The target is an HTH marR-type domain-containing protein from Chloroflexota.

Target sequence: MDKALRFSAQLQQFIGLLLRMVMQNHYRFVKQNGLTMPQMMILYHVQRAGGCTVSEVGEEFGISSAAASQLIDRLVQQGYLTRKEHPHDRRIKENSLTEAGIQIVEASMNAHQSCVADLVSRIDLQTQQQMLPFLEQMVEILQRWFATKTYCDE

Starting binder: SPEEEFEAEYASAKEAVTALGKKMVPFQGTGDLKGVAEVYAEFLKIWRAITDKNADKGAELMNLFFEVIDKN

The two are predicted to dock like this:
Amino acid sequence: MDKALRFSAQLQQFIGLLLRMVMQNHYRFVKQNGLTMPQMMILYHVQRAGGCTVSEVGEEFGISSAAASQLIDRLVQQGYLTRKEHPHDRRIKENSLTEAGIQIVEASMNAHQSCVADLVSRIDLQTQQQMLPFLEQMVEILQRWFATKTYCDE
Amino acid sequence: SPEEEFEAEYASAKEAVTALGKKMVPFQGTGDLKGVAEVYAEFLKIWRAITDKNADKGAELMNLFFEVIDKN
């Protein structure tokens, strides 16, 4: 297998294993904190968007507004979301993170960071130093990819 | 009855999702990203169908999918 094919195969396997690690970390956090996976996904969406309507959640997740409303209602009951009237249309209710909602999203991110720290602790310092330039290059390549794709889509 | 029809649909969905979770693990481990995407697309189709009829059962089904992946 030539060098380019080996690099591609290793990168694909690395991505697959990272996906599994991320999925496991989110599931274990959700299980430990009395949430469900769809609820956690809604909380991440609200954080990214700065707020959401029931209709927007339904569209994002490919489910009916009735189903989205039921999921959001549970998050409001648990104290992670709050409803406010839209500033320009009183008929629209916008759901935003409460202080507890912000904290549970932050706790989820901290659990992910702790999982990464555990992985890093299994790698000796010399190996970490050898891998660091690769990681830095991959980060830069991906940052340029997302920035360039945004310009091309415009 | 509609209740009996849904219970049968949900039982079938749980079996399918369990099988999909088990298929996901080797695809992730070998880097078969097409296999990963295909499993996830099929899972989402089932999950959406159940969720639109019963959001609580949909949530249980997604937790089952991730639980199977976690355990295998």

Every structure here, and every effect on binding, is a computed prediction rather than a measurement.

## Positions 25 and 48

We begin by changing the binder's valine 25 to tyrosine and arginine 48 to serine. The mutant is predicted to bind far more weakly. Val25 rested against the target's Arg20, while tyrosine finds no steady partner. Arg48 hydrogen-bonded to the backbone of the target's Phe61 and lay along Gly62 and Ile63; serine, probably too short, only grazes those two.

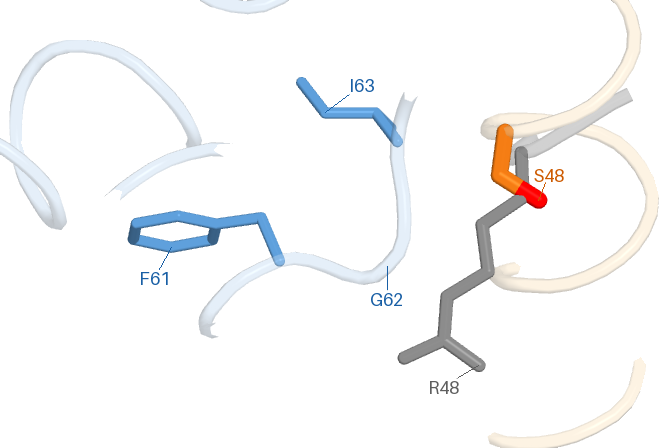
Arginine 48 to serine beside the target's Phe61, Gly62 and Ile63, with the old side chain gray, the new one orange and target residues blue. These views use one predicted model apiece and draw its polar contacts as dashes; the text counts only contacts that most of the models share.

## Positions 30 and 67

Back on the starting design, threonine 30 to glutamate and glutamate 67 to aspartate give a predicted loss. Position 30 skims the target's Gln13 either way. Asp67 adds a hydrogen bond to the target's Tyr27 and a salt bridge to Lys31, while the binder's Ala59 leaves the target's Pro38. The contacts don't readily explain this result.

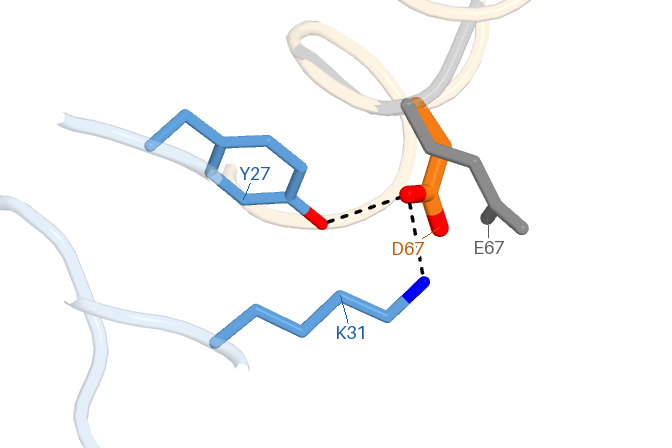
Glutamate 67 to aspartate, with the target's Tyr27 and Lys31.

## Positions 63, 66 and 70

Now we change asparagine 63 to glutamine, phenylalanine 66 to methionine and aspartate 70 to glutamate. Predicted affinity decreases. All three keep their partners, though Ala59 again loses the target's Pro38. Perhaps these more flexible side chains fit less snugly around the target's Tyr27 and Met37.

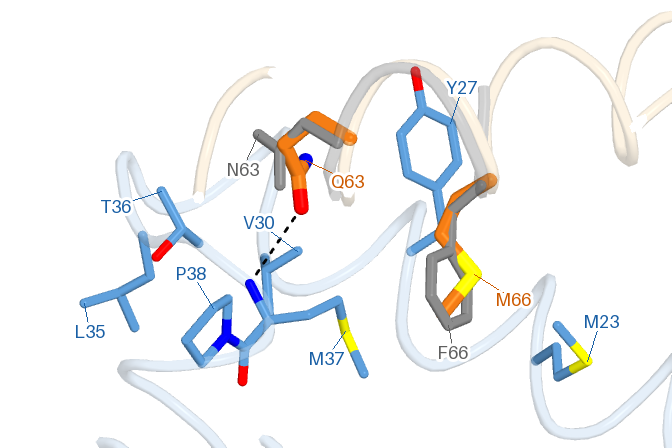
Asparagine 63 to glutamine and phenylalanine 66 to methionine, near the target's Met23, Tyr27, Thr36 and Met37.

## Positions 52 and 70

Aspartate 52 to arginine, with aspartate 70 to threonine, brings a large predicted loss. Asp52 hydrogen-bonded to both backbone and side chain of the target's Ser64, and arginine makes neither bond. Thr70 touches the target's Gln24 but, being uncharged, gives up the salt bridge to Arg28. Either loss could be costly.

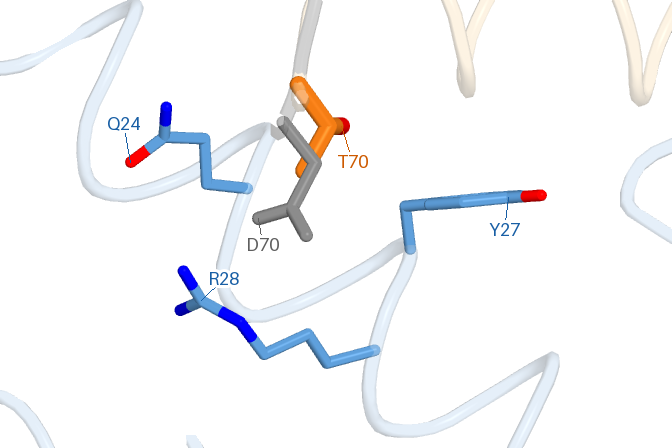
Aspartate 70 to threonine, with the target's Gln24, Tyr27 and Arg28.

## Positions 31, 33 and 62

This mutant takes glycine 31 to glutamine, leucine 33 to glutamine and methionine 62 to valine. Predicted affinity falls sharply. Position 31 loses what little contact it had, and position 33 trades the target's greasy Ile15 for polar Gln12. Met62 reached the target's Met37, Pro38 and Met41; the shorter valine misses Met41. Thinner hydrophobic packing is a plausible cause.

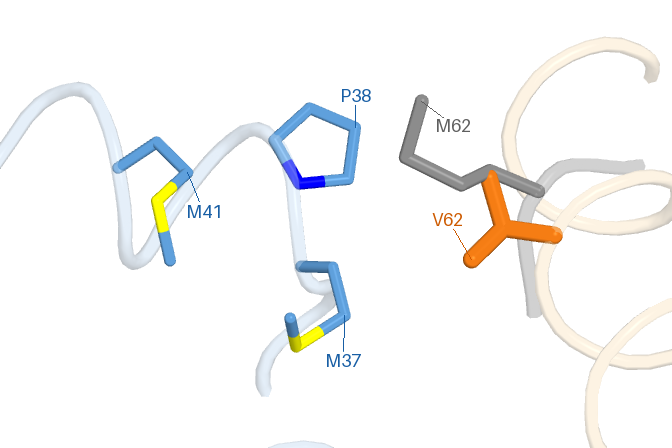
Methionine 62 to valine, with the target's Met37, Pro38 and Met41.

## Positions 30 and 51

With threonine 30 to isoleucine and threonine 51 to aspartate, the binder is predicted to bind much more weakly. It has no reliable modelled placement, so we can reason only from the old contacts. Thr30 was peripheral, but Thr51 leaned on the target's Ile63, a hydrophobic neighbor unlikely to welcome a charge.

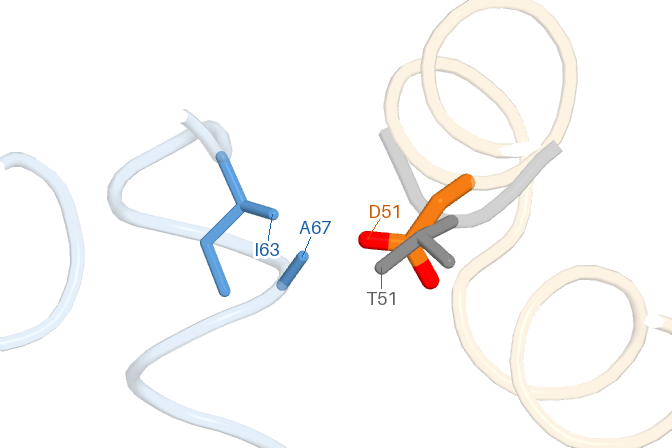
Threonine 51 to aspartate, with the target's Ile63 and Ala67.

## Positions 30, 51 and 66

Next come threonine 30 to histidine, threonine 51 to tyrosine and phenylalanine 66 to isoleucine. The predicted loss is large, and the binder's position is again uncertain. Tyrosine may crowd the target's Ile63, and isoleucine may poorly replace the ring that lay against its Met23, Tyr27 and Met37.

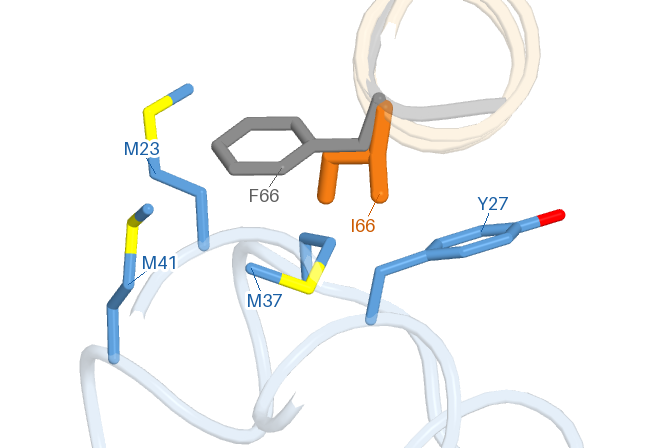
Phenylalanine 66 to isoleucine, overlaid on the earlier design's pose, with the target's Met23, Tyr27, Met37 and Met41.

## Positions 28, 55 and 62

Glutamine 28 to asparagine, alanine 55 to tryptophan and methionine 62 to valine lower predicted affinity steeply. No trustworthy complex emerges. Ala55 sat against the target's Gln70 and Leu71, where tryptophan may not fit. The other replacements shorten side chains that reached the target's Arg20 and Met41, so the blame may be shared.

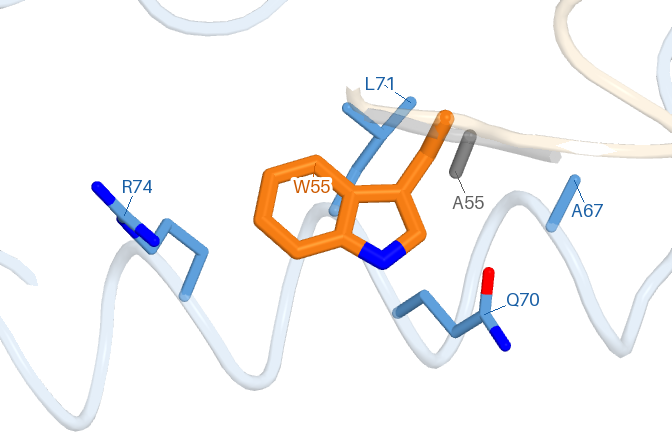
Alanine 55 to tryptophan, with the target's Ala67, Gln70, Leu71 and Arg74.

## Positions 33 and 48

Here leucine 33 to glutamine accompanies arginine 48 to leucine. The pair is predicted to bind far more weakly, with no dependable binding arrangement. Glutamine puts a polar group where leucine met the target's Ile15. Leu48, like the earlier serine, cannot supply arginine's side-chain hydrogen bond to the target's Phe61 backbone.

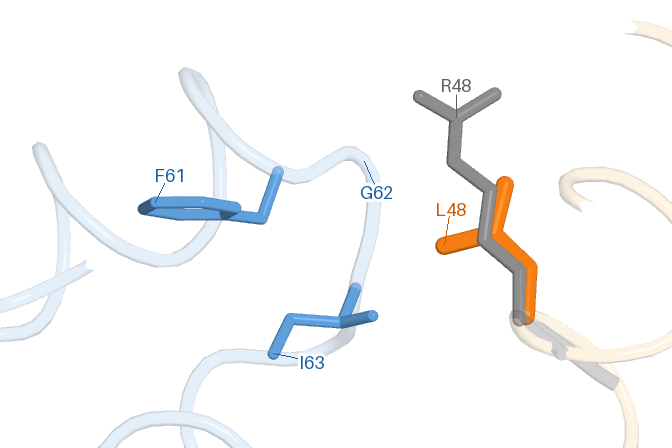
Arginine 48 to leucine, overlaid on the earlier design's pose, with the target's Phe61, Gly62 and Ile63.

## Positions 66 and 69

Phenylalanine 66 to tyrosine and isoleucine 69 to valine give a predicted gain. Tyrosine keeps the ring against the target's Met23, Tyr27 and Met37, and extends to Met41. Position 69 exchanges a backbone hydrogen bond to the target's Arg20 for contact with Met23. Fuller coverage of these methionines probably helps. Both replacements carry forward in the best design so far.

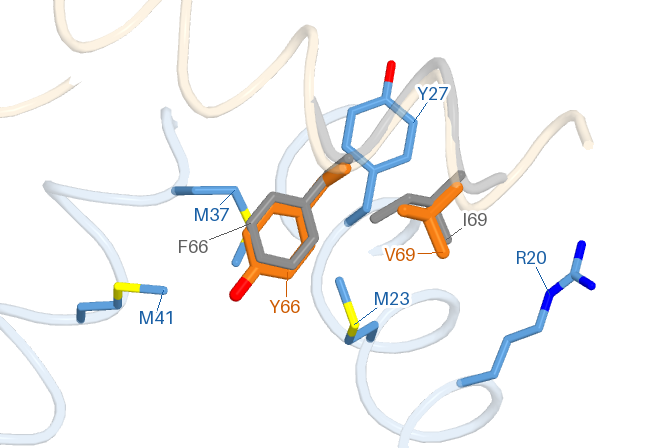
Phenylalanine 66 to tyrosine and isoleucine 69 to valine, with the target's Arg20, Met23, Tyr27, Met37 and Met41.

## Positions 51 and 63

On that design, we change threonine 51 to valine and asparagine 63 to valine. Predicted affinity drops a long way, and the binder cannot be placed with confidence. Both replacements preserve rough size but remove polar groups. Asn63 hydrogen-bonded to the backbone of the target's Met37, which valine's side chain cannot do, though the change beside the target's Ile63 may also matter.

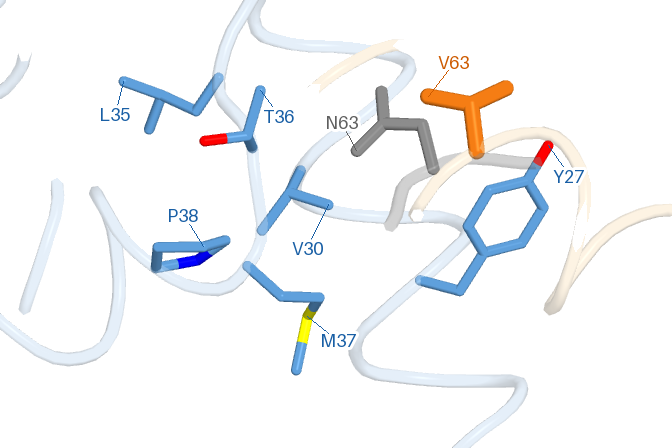
Asparagine 63 to valine, near the target's Tyr27, Thr36, Met37 and Pro38.

## Positions 59 and 69

Alanine 59 to serine and valine 69 to isoleucine leave predicted affinity about the same, and neither is kept. Serine preserves the contacts with the target's Thr36 and Pro38, while Ile69 swaps Met23 for its old bond to Arg20. This hints that Tyr66 supplied the earlier gain, although the serine prevents a clean comparison.

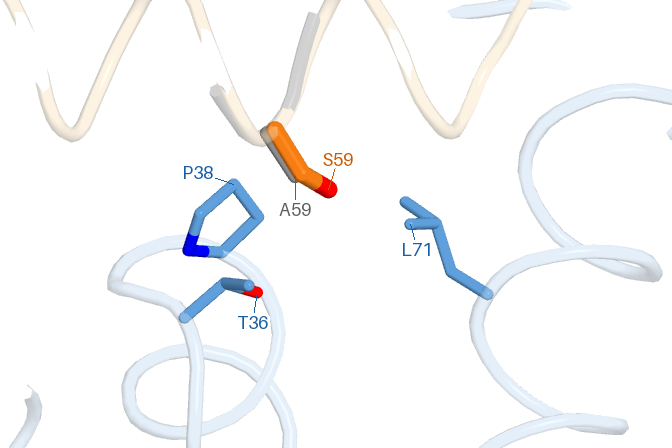
Alanine 59 to serine, with the target's Thr36, Pro38 and Leu71.

## Positions 59, 67 and 69

Alanine 59 to glycine, glutamate 67 to aspartate and valine 69 to tyrosine produce a large predicted loss. Lacking a side chain, glycine scarcely reaches the target's Thr36 and Pro38, and may loosen its own helix. Asp67 again bonds to the target's Tyr27 and Lys31, and Tyr69 meets Arg20 as well as Met23. But the binder's Tyr66 loses the target's Met41. New polar contacts apparently don't make up for poorer central packing.

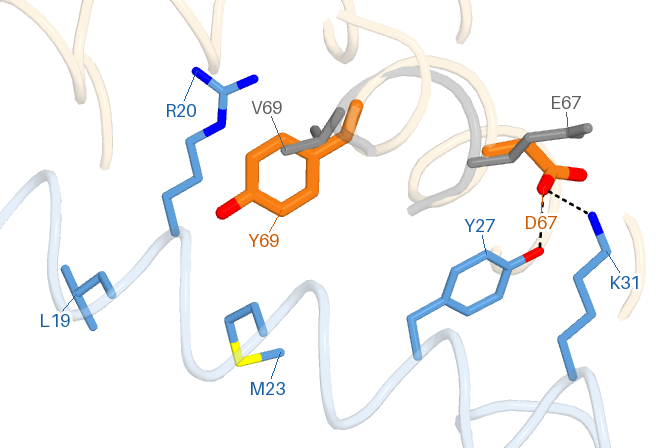
Valine 69 to tyrosine and glutamate 67 to aspartate, near the target's Arg20, Met23, Tyr27 and Lys31.

## Positions 28, 52 and 63

Now take glutamine 28 to leucine, aspartate 52 to asparagine and asparagine 63 to aspartate. This mutant is predicted to bind more tightly. Glutamine touched only the target's Arg20, whereas leucine adds hydrophobic Leu19 and Met23. Asn52 keeps both hydrogen bonds to the target's Ser64 and touches Ile63, and Asp63 keeps the bond to Met37's backbone. Leucine's wider packing is an appealing explanation, but it isn't tested alone. All three join the best design so far.

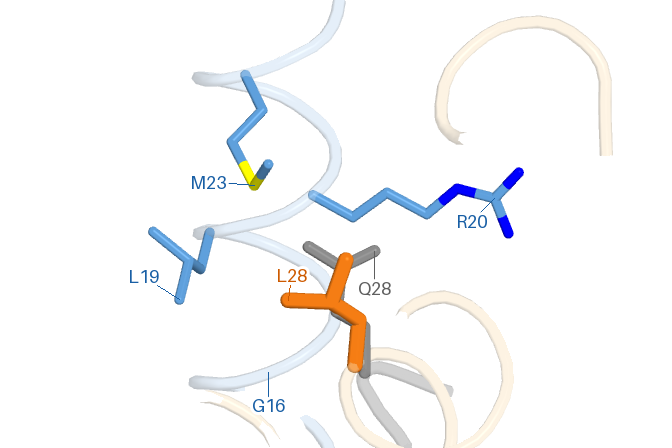
Glutamine 28 to leucine, with the target's Gly16, Leu19, Arg20 and Met23.

## Positions 56 and 66

From there, aspartate 56 to asparagine and tyrosine 66 to glutamate cut predicted affinity heavily. Neutral Asn56 loses the salt bridge to the target's Arg74. Glu66 retains the target's Tyr27 but abandons all three methionines, as we might expect of a charge on a greasy surface.

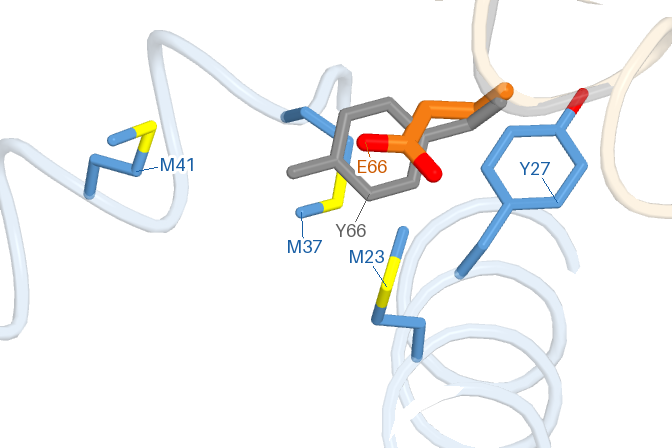
Tyrosine 66 to glutamate, with the target's Met23, Tyr27, Met37 and Met41.

## Positions 56 and 63

Aspartate 56 to tyrosine, with aspartate 63 to glutamine, is predicted to bind more weakly. Gln63 keeps the same partners, the target's Thr36 and Met37, while Tyr56 only brushes its Gln70 and Arg74. The missing salt bridge is a likely contributor, and the binder's Trp47, Arg48 and Asn52 also lose some packing.

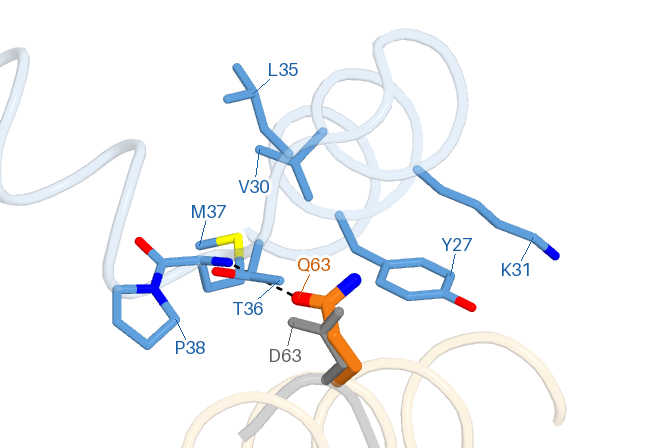
Aspartate 63 to glutamine, near the target's Tyr27, Thr36, Met37 and Pro38.

## Positions 22, 55 and 59

Lysine 22 to leucine, alanine 55 to proline and alanine 59 to serine make no appreciable predicted difference, and none is kept. Position 22 has no steady partner before or after. Pro55 lacks the backbone hydrogen bond to the target's Gln70 but adds contact with Ala67, and Ser59 stays on Thr36 and Pro38. Compact side chains seem acceptable at 55 and 59.

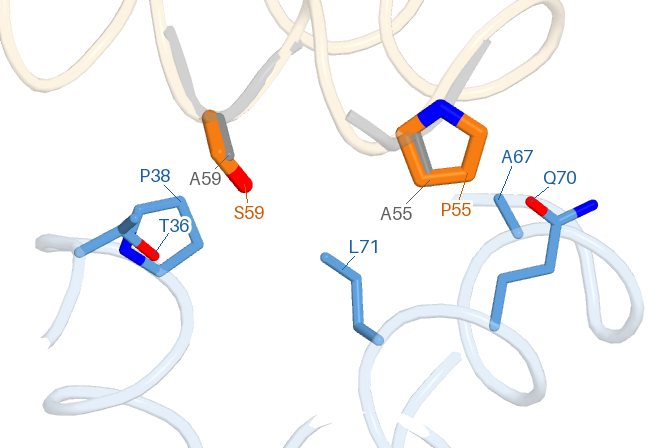
Alanine 55 to proline and alanine 59 to serine, with the target's Thr36, Pro38, Ala67, Gln70 and Leu71.

## Positions 47 and 55

With tryptophan 47 to phenylalanine and alanine 55 to serine, predicted affinity is essentially unchanged, so the best design so far stands. The smaller ring keeps the target's Pro38 but loses Phe61 and Ile63. Ser55 hydrogen-bonds to the target's Gln70 and still meets Leu71. The replacements may offset each other, or both may matter little.

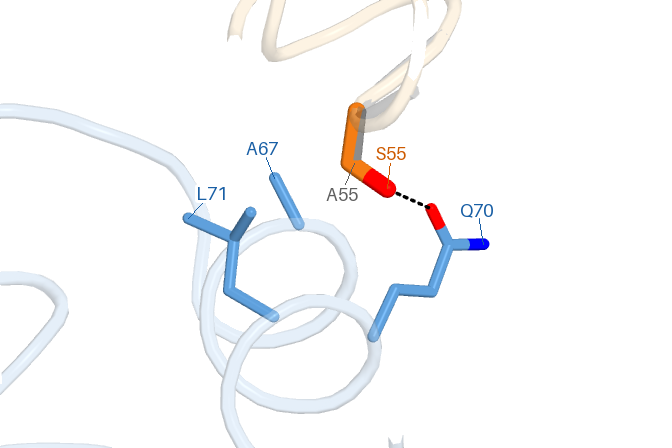
Alanine 55 to serine, with the target's Ala67, Gln70 and Leu71.

## What this target wants

The best design overall carries Leu28, Asn52, Asp63, Tyr66 and Val69. It is predicted to bind more tightly than the start, with a confidently modelled interface.

Final binder: SPEEEFEAEYASAKEAVTALGKKMVPFLGTGDLKGVAEVYAEFLKIWRAITNKNADKGAELMDLFYEVVDKN

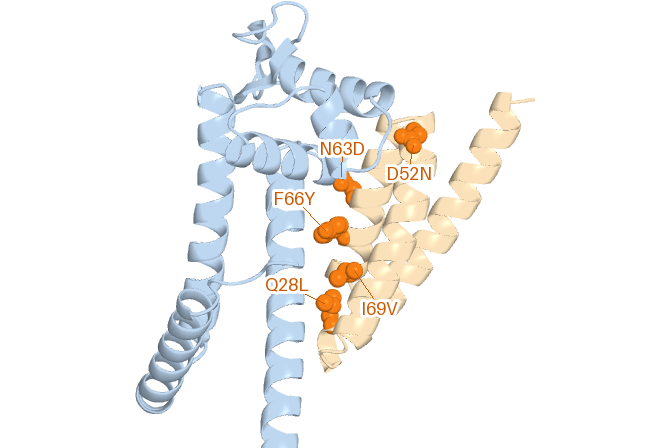
The final complex, with the target pale blue, the binder pale orange and the side chains that differ from the start as orange spheres.

Since the replacements come in groups, the lessons for single positions are inferences. The predictions favor covering the target's hydrophobic surface: leucine at binder position 28 against Leu19 and Met23, methionine at 62 reaching Met41, and tyrosine at 66 across Met23, Tyr27, Met37 and Met41. Valine or isoleucine serves at 69, and an aromatic ring at 47 meets the target's Pro38.

Around that surface, they favor well-placed polar groups. Binder Arg48 and short hydrogen-bonding residues at 52 and 63 hold the target's backbone at Phe61, Ser64 and Met37, respectively. Aspartates at 56 and 70 pair with the target's Arg74 and Arg28.

They also favor keeping threonine at binder position 51 and compact residues at 55 and 59. They weigh against bulk at 51 or 55, glycine at 59, shortening 48 or 62, charge at 51 or 66, and giving up either aspartate's salt bridge.